Antibody side chains against a Leptospiraceae hydrolase

The surface this antibody Fv covers on L-2-amino-thiazoline-4-carboxylic acid hydrolase from Leptospiraceae consists mostly of strands and loops, with a few helical residues. It mixes acidic, basic and hydrophobic side chains. All structures and binding changes described here are computed predictions, not observations.

Target sequence: MKEGKSEKPIRQLEEIEKEEIRDLLNAGWMTHDAMWFSHCVAEFGIEQTNRINRAAVRSMAAIEAKRIKKLLGMRTVESYDEIRHFVTTGFGLIRGSFMRFEFDFPGDNLFVWNVPRCFAHDGVKRLGQIERYECGIVERIIGWFEALGIGYSIDPAPNGCLMHRQGKCEMIIRLQAS

Starting antibody: VH: EVQLQESGPSLVKPSQTLSLTCSVTGDSGEDDELSWIRKFPGNKLEYMGYINDGDETYYHPSLKSRISITRDTSKNQYYLQLNSVTTEDTATYYCARSNLKYWGQGTSVTVSS VL: DIVLTQSPATLSVTPGDSVSLSCRASQSIGLFFHWYQQKSHESPRLLIKYATARVSGIPSRFSGSGSGTDFTLSINSVETEDFGMYFCQQSRQFPETFGGGTKLEIK

Here is the predicted structure of the unmutated complex.
């Protein structure tokens, strides 16, 4: 097993831990997504890019939810406990160390989504587009719920970027769980 | 476990700047916002402002011209400065984290000549 | 600013009594509402988040209810360690605001 020595020479593949490989792949995917978004803004402007991005995230989320459901062996995702397991495990599968999401299942069919620092907010702000950005990040979790047939309502409405408008990105989602 | 400790002077003269430090220790997980709250004599609480982990600050409108919240990530310390204090700024000052889940012990500050 | 009005200002009770504390918001805040306890010489302690969700480690005799503008903290069978100040807080809109507090004291 690998020891953390700073003078070790070039590493071989078998010396790379699974967690390091997962983080590299997640970073690669997110870098591609950010660059794709950036180039779309340059070609089409923020308004068209918002629409394309939200549609893409929604479509991806629907496919992703079905894959995760199958991977977890879950026949149904309908009860509050099942939804909690799916979301908790699902984020554990896809989250890179740079993704700073927090969520909570406090009971009473509530799901609280909290993002203390959003790299999409920071990235879009660096592009000078944050004022007109429409959030694509929340579309992923909404897409999961819709693909699983889970009814929901969300407060506040996720118009624009809540981090930019309010300095906090926090949403309460009431689930119609069985 | 996240722990918060306020430190600074207990006595400040009117017109001076009140400077407080909040030291954060323990594993809170991800980076988080840091809030300052004060409790006046008579048990009235006022949310003063916060800084998020992108260094954006949000201040109570009544304090906006006099308040500054900053941080030093290398020390995991957060700082409150309140300029031009008056006796009305006499209070117990708290820092809090994780949507006001974790609070420091508080530090009592008296503004008096 | 959203004003939170707590009532009553003081509740004098005997251990074993059940009580309700009220907090009313000047406009709808949905479920962005929280209850805190502060005992003498201690910092505030979060009891209930999002109106109804008891924080881990808080005794089951504490419960919260309400949404929108009217909120209630209930303590079933008050114990001697429950005496102190209770504050409500809204997090819907900056600046976050607190109620004026309810003092729970021994009769």
């Amino acid at each position: 097993m690998k020891e953390g020595k700073s003078e070790k020479p070039i590493r071989q593949l078998e010396e790379i831990e699974k967690e390091e490989i997962r983080d590299l792949l997640n970073a690669g995917w997110m870098t591609h997504d950010a660059m794709w978004f950036s180039h779309c803004v340059a070609e089409f402007g923020i308004e068209q890019t918002n629409r394309i991005n939200r549609a893409a995230v929604r479509s991806m989320a629907a496919i992703e939810a079905k894959r995760i459901k199958k991977l977890l062996g879950m026949r149904t995702v309908e009860s509050y406990d099942e939804i909690r397991h799916f979301v908790t495990t699902g984020f554990g599968l896809i989250r890179g160390s740079f993704m700073r999401f927090e969520f909570d299942f406090p009971g009473d069919n509530l799901f609280v989504w909290n993002v203390p620092r959003c790299f999409a907010h920071d990235g879009v702000k660096r592009l000078g587009q944050i004022e007109r950005y429409e959030c694509g990040i929340v579309e992923r979790i909404i897409g999961w719920f819709e693909a699983l047939g889970i009814g929901y309502s969300i407060d506040p409405a996720p118009n624009g970027c809540l981090m930019h408008r309010q300095g906090k990105c926090e949403m309460i989602i009431r689930l119609q769980a069985s | 476990e996240v722990q918060l400790q306020e430190s600074g002077p207990s006595l400040v003269k009117p017109s001076q700047t009140l400077s407080l430090t909040c030291s954060v220790t323990g594993d809170s997980g991800e980076d988080d916002e840091l809030s300052w709250i004060r409790k006046f004599p008579g048990n009235k609480l006022e949310y003063m402002g916060y800084i998020n982990d992108g260094d954006e600050t949000y201040y109570h409108p009544s304090l906006k011209s006099r308040i500054s919240i900053t941080r030093d990530t290398s020390k995991n310390q957060y700082y409150l400065q309140l300029n031009s204090v008056t006796t009305e700024d006499t209070a117990t000052y708290y820092c809090a984290r994780s949507n006001l889940k974790y609070w420091g012990q508080g530090t009592s500050v008296t503004v008096s000549s | 600013d959203i004003v939170l009005t707590q009532s009553p200002a003081t509740l004098s009770v005997t251990p074993g009594d059940s009580v309700s504390l009220s907090c009313r918001a000047s406009q709808s805040i949905g479920l962005f509402f929280h209850w805190y306890q502060q005992k003498s010489h201690e910092s505030p302690r979060l009891l209930i988040k999002y109106a109804t969700a008891r924080v881990s480690g808080i005794p089951s005799r504490f419960s919260g209810s309400g949404s929108g503008t009217d909120f209630t903290l209930s303590i079933n069978s008050v114990e001697t360690e429950d005496f102190g100040m209770y504050f409500c807080q809204q997090s819907r809109q900056f600046p976050e605001t607190f109620g004026g507090g309810t003092k729970l004291e021994i009769k």

Numbering runs sequentially along each chain. Antibody residues carry HC for heavy chain or LC for light chain, and all others belong to the target. Each mutant is made from, and compared with, the template, meaning the best design so far.

We begin with LC T52I, at a threonine that grazes D108 and L110. This mutant shows essentially unchanged predicted binding. Isoleucine packs against both residues, apparently to little advantage, and the template stays.

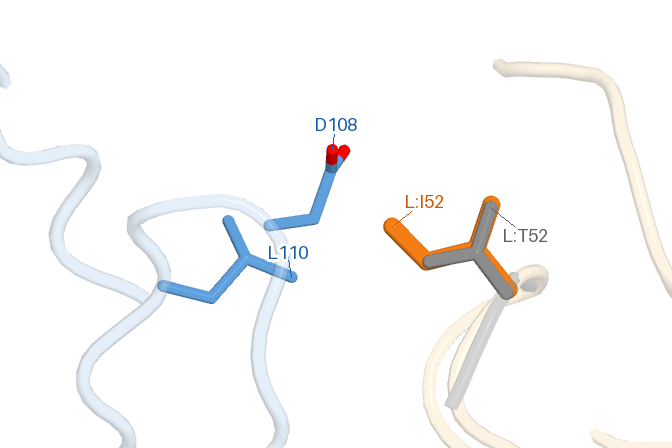
LC T52I beside D108 and L110, with the old side chain gray, the new one orange and the target's residues blue. Here and below, any dashes link polar atoms that lie close in one sampled model; the description keeps to bonds found in a majority of the models.

HC D32K reverses a charge in CDR-H1, where the aspartate lies near the similarly negative E102. What it does to predicted binding is strengthen it greatly. Relief of that repulsion may help, but the lysine sits near the positive R100, so contacts explain the gain only partly. This mutant becomes the template.

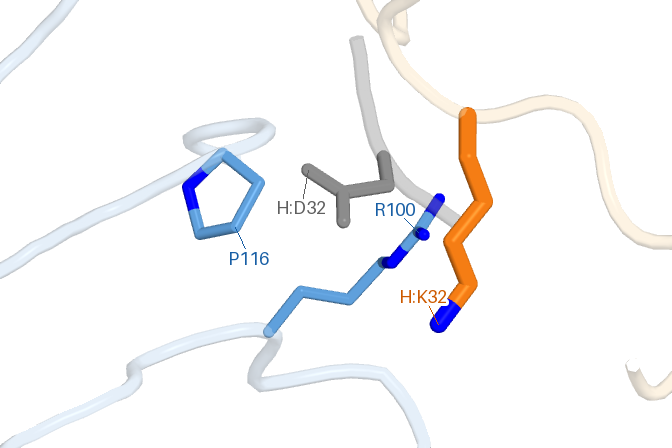
HC D32K with R100 and P116.

LC F94 has no lasting contact with the target. Introduce LC F94M and what you get is a decline in predicted binding. Methionine packs on K168, but HC Y50 loses its packing on G167, HC Y58 leaves Q166 and G167, and HC E56 comes near the negative D122. These costs probably outweigh the new contact, and the change is set aside.

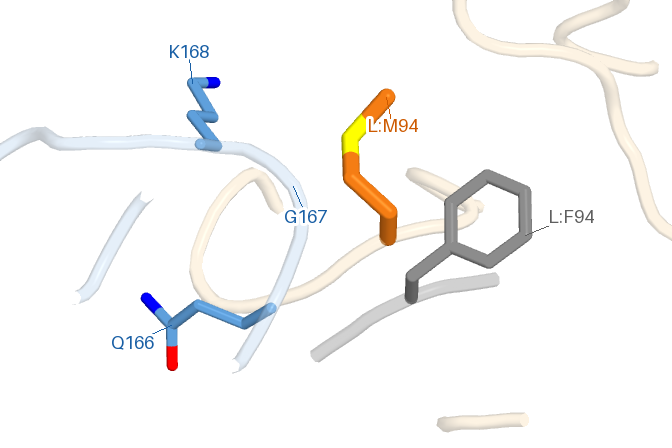
LC F94M with Q166, G167 and K168.

LC L31I alters a leucine resting on L110 and I172. The mutant shows sharply reduced predicted binding. Isoleucine touches the same residues, so the contacts offer no explanation, though branching nearer the backbone may fit less well. Leucine stays.

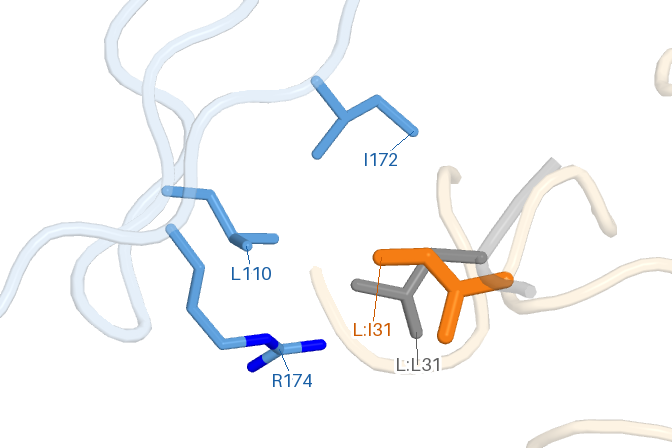
LC L31I with L110, I172 and R174.

HC E56T replaces a glutamate that forms a salt bridge with K125. Its predicted effect is to weaken binding. The short, neutral threonine hardly reaches K125, suggesting that the bridge is worth having in this template, which keeps its glutamate.

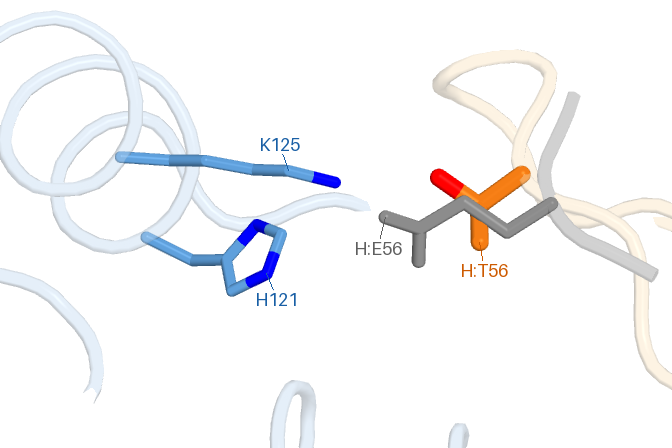
HC E56T with H121 and K125.

LC Q93 makes no consistent contact with the target. Introduce LC Q93E and you get no real shift in predicted binding. The glutamate finds no partner either, which is probably why its charge matters little. The template stands.

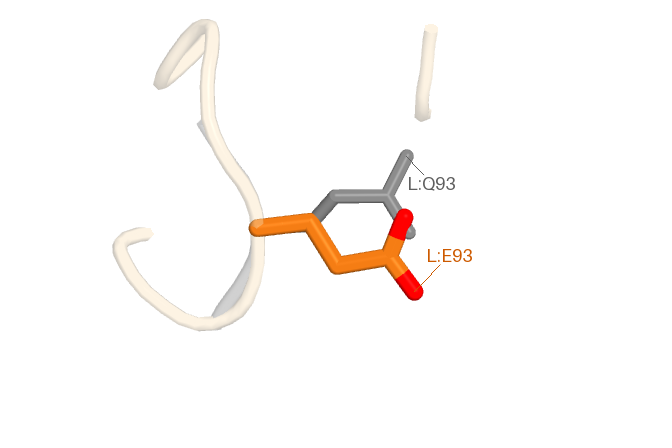
LC Q93E, with no target residue near enough to draw.

The next mutant combines HC N52F and LC A53Y. The asparagine hydrogen bonds to the G167 backbone, and the alanine lies against P106. The pair shows greatly reduced predicted binding, and the complex cannot be modelled reliably. Either ring might crowd the interface, but their effects cannot be separated. Neither change is kept.

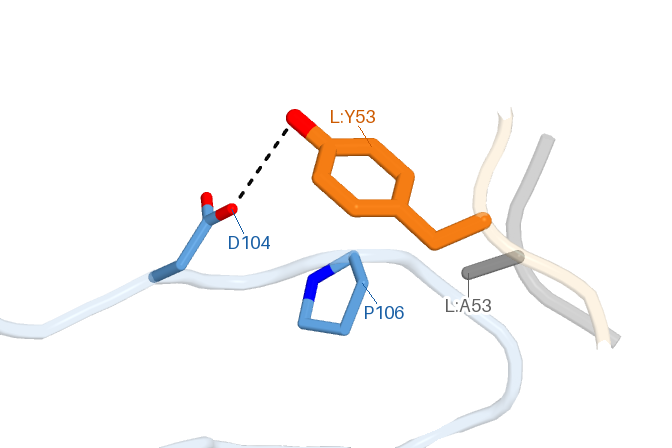
LC A53Y with D104 and P106.

HC Y58R replaces a ring lying against Q166 and G167. What it does to predicted binding is weaken it severely. Arginine hydrogen bonds to the Q166 backbone, but the ring's packing is gone, as is that of HC Y50 on G167. A flexible, charged chain seems a poor cover for this stretch, so tyrosine stays.

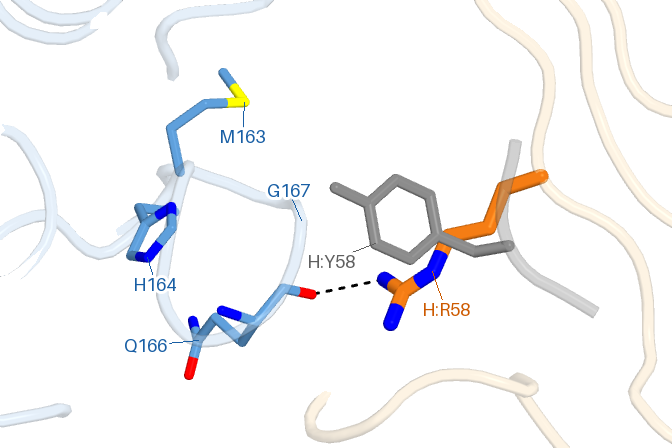
HC Y58R with M163, H164, Q166 and G167.

LC Y50 packs on V112, E170 and I172 and hydrogen bonds to E170. Make LC Y50D and you get a steep decline in predicted binding, with no dependable placement on the target. Aspartate probably leaves the hydrophobic residues uncovered while repelling E170. The template is retained.

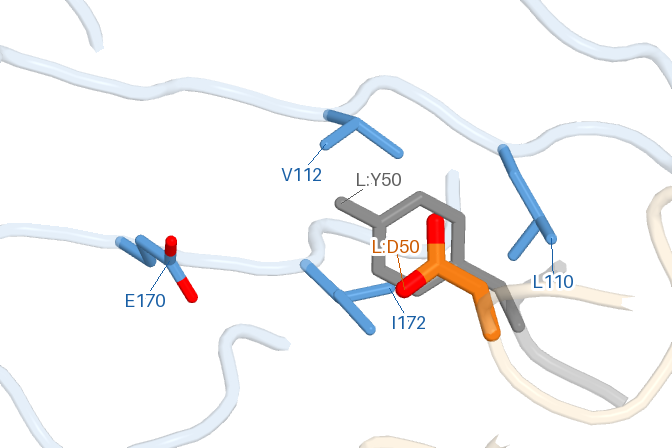
LC Y50D with L110, V112, E170 and I172.

Now take HC Y50L with LC F32Y. The tyrosine hydrogen bonds to the Q166 backbone and packs on G167, while the phenylalanine covers D155, P156, E170 and I172. This mutant shows reduced predicted binding. LC Y32 keeps that packing and adds hydrogen bonds to the backbone of D155, E170 and I172, and HC D53 gains bonds to R117, but HC L50 only brushes G167. Losing the tyrosine may be the cost, although neither change is tested alone. Both are dropped.

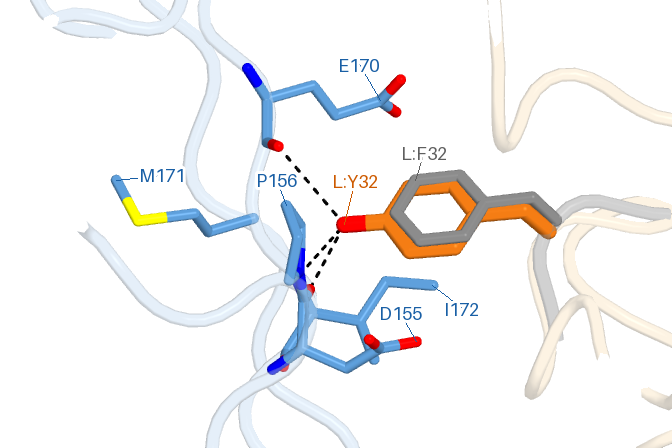
LC F32Y with D155, P156, E170, M171 and I172.

HC Y50H alters the same tyrosine at Q166 and G167, together with LC S91G at a serine that skims E170. The pair is predicted to weaken binding. Histidine scarcely reaches those residues and glycine has no regular partner, though HC Y58 gains a hydrogen bond to the M163 backbone. Again the tyrosine's reach may matter, but the second change prevents a firm conclusion. The template stays.

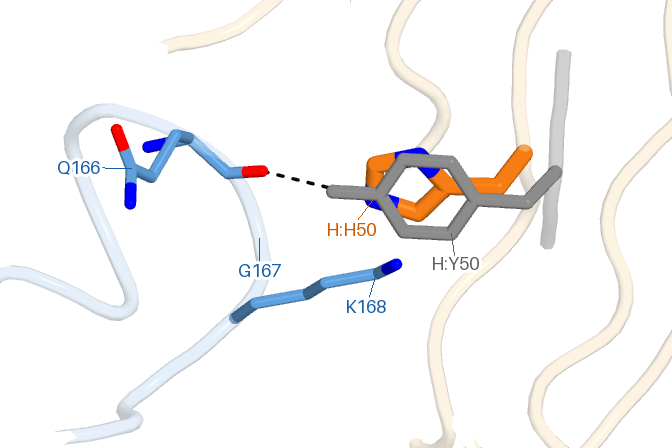
HC Y50H with Q166, G167 and K168.

In the template, HC D31 only grazes R100 and LC F94 has no stable partner. Introduce HC D31N with LC F94M and you get an improvement in predicted binding. Asparagine hydrogen bonds to E102 and packs on it and P116, while methionine lies on G167 and K168. HC E30 gains packing and a salt bridge with R95, and HC K32 packs on R100, though HC Y58 leaves Q166 and G167. Since LC F94M alone fares worse, the gain likely depends on HC D31N, whose amide can donate a hydrogen bond to an acid that aspartate would repel. Both changes enter the template.

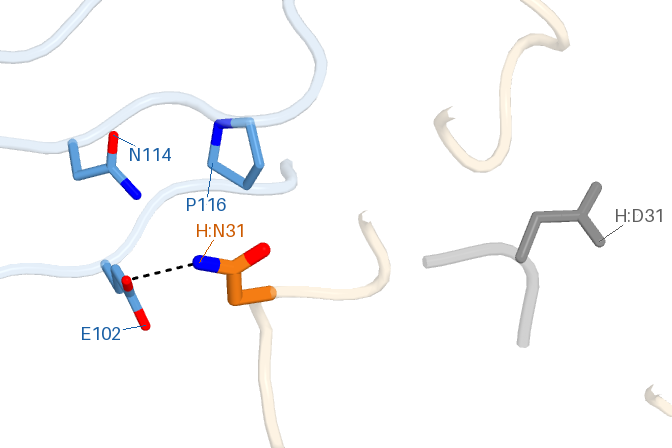
HC D31N with E102, N114 and P116, the old binder laid onto the new pose.

HC E56T returns in this new setting, where the glutamate still bridges to K125 but also packs on it and H121 and lies near D122. The mutant shows improved predicted binding. Threonine touches H121 and D122 only lightly. Escaping repulsion from D122 may now outweigh losing the bridge, a reminder that a change's value depends on its surroundings. This mutant becomes the template.

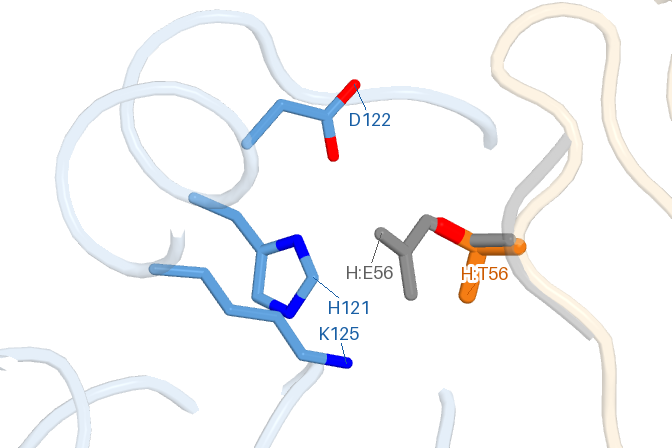
HC E56T with H121, D122 and K125.

HC D53L replaces an aspartate that forms salt bridges with R100 and R117, and also meets R117 through packing and a backbone hydrogen bond. What it does to predicted binding is weaken it greatly. Leucine keeps only the packing. HC E30 also loses its hold on R95 and R100, and HC N31 its hydrogen bond to E102. The aspartate appears to anchor this polar network, and it stays.

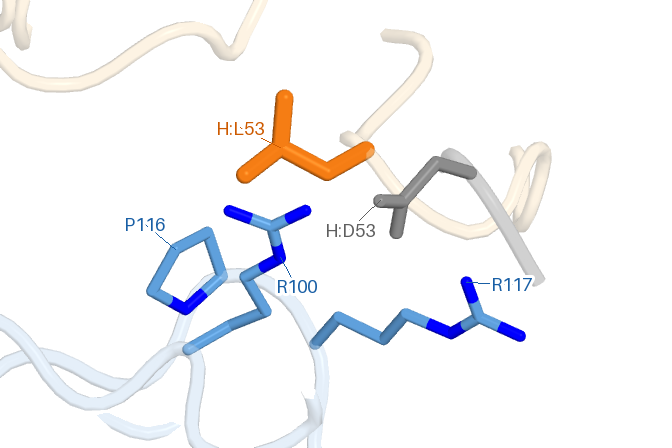
HC D53L with R100, P116 and R117.

LC S91 now makes a backbone hydrogen bond to K168. Introduce LC S91W and you get a large decline in predicted binding. Tryptophan packs on and hydrogen bonds to E170, and contacts appear elsewhere at K168 and P106. However, HC E30 leaves R95, HC N52 leaves R117, and HC D53 loses its R117 salt bridge. The bulky ring probably shifts the whole antibody, and serine is kept.

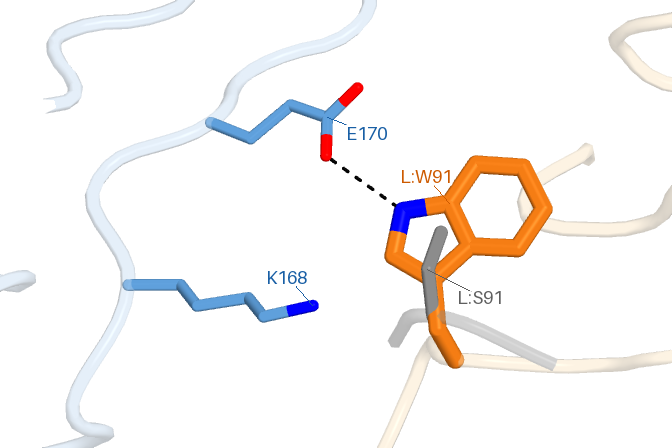
LC S91W with K168 and E170.

LC F32K replaces the ring covering D155, P156, E170, M171 and I172. The mutant shows much reduced predicted binding. Lysine packs on E170 and I172 and bonds to both the charge and the backbone of E170, but leaves the others uncovered. HC N99 gains a hydrogen bond to K168, while LC M94 slips off it. A salt bridge seems a poor trade for broad aromatic packing, and the change is dropped.

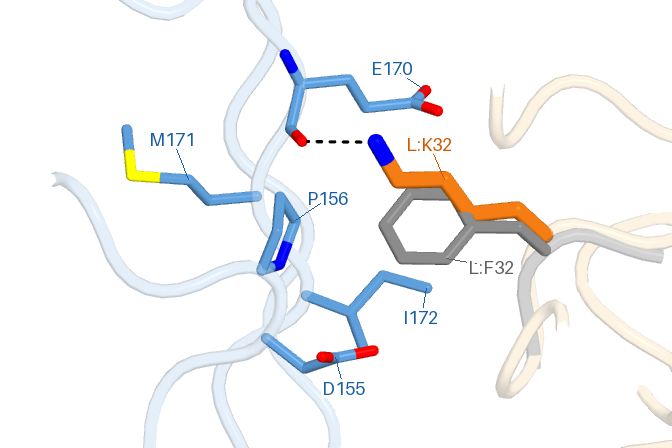
LC F32K with D155, P156, E170, M171 and I172.

The best design carries HC D31N, HC D32K, HC E56T and LC F94M. It is predicted to bind far better than the starting antibody, and its interface is modelled with confidence.

Final antibody: VH: EVQLQESGPSLVKPSQTLSLTCSVTGDSGENKELSWIRKFPGNKLEYMGYINDGDTTYYHPSLKSRISITRDTSKNQYYLQLNSVTTEDTATYYCARSNLKYWGQGTSVTVSS VL: DIVLTQSPATLSVTPGDSVSLSCRASQSIGLFFHWYQQKSHESPRLLIKYATARVSGIPSRFSGSGSGTDFTLSINSVETEDFGMYFCQQSRQMPETFGGGTKLEIK

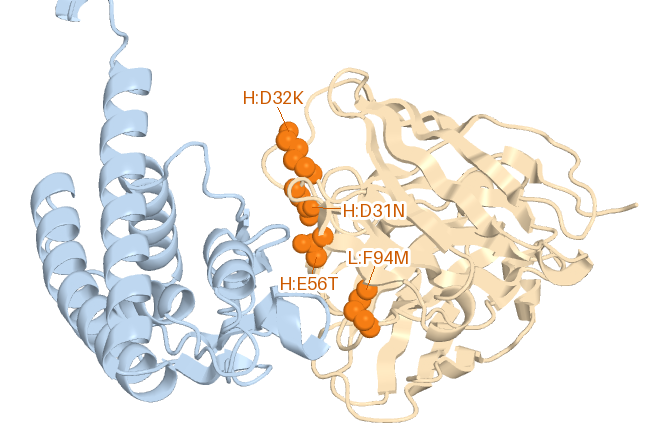
The final complex, with the target pale blue, the binder pale orange and side chains differing from the start as orange spheres.

What does this target want? Over L110, V112, P156, E170 and I172, the predictions favor leucine at LC 31 and aromatic rings at LC 32 and LC 50. Around R100 and R117 they favor aspartate at HC 53, supported by HC E30. Near E102 they favor a neutral hydrogen bond donor at HC 31 and lysine over aspartate at HC 32. HC Y50 on G167 looks worth keeping, as does HC Y58 rather than arginine. Salt bridges from LC K49 to D104, LC R92 to D155 and LC E96 to K168 are also present, though untested.

The predictions argue against trading interface rings for charges, placing tryptophan at LC 91, and enlarging HC 52 and LC 53 together. They also disfavor acids beside the target's acids, so threonine suits HC 56 once that position lies near D122.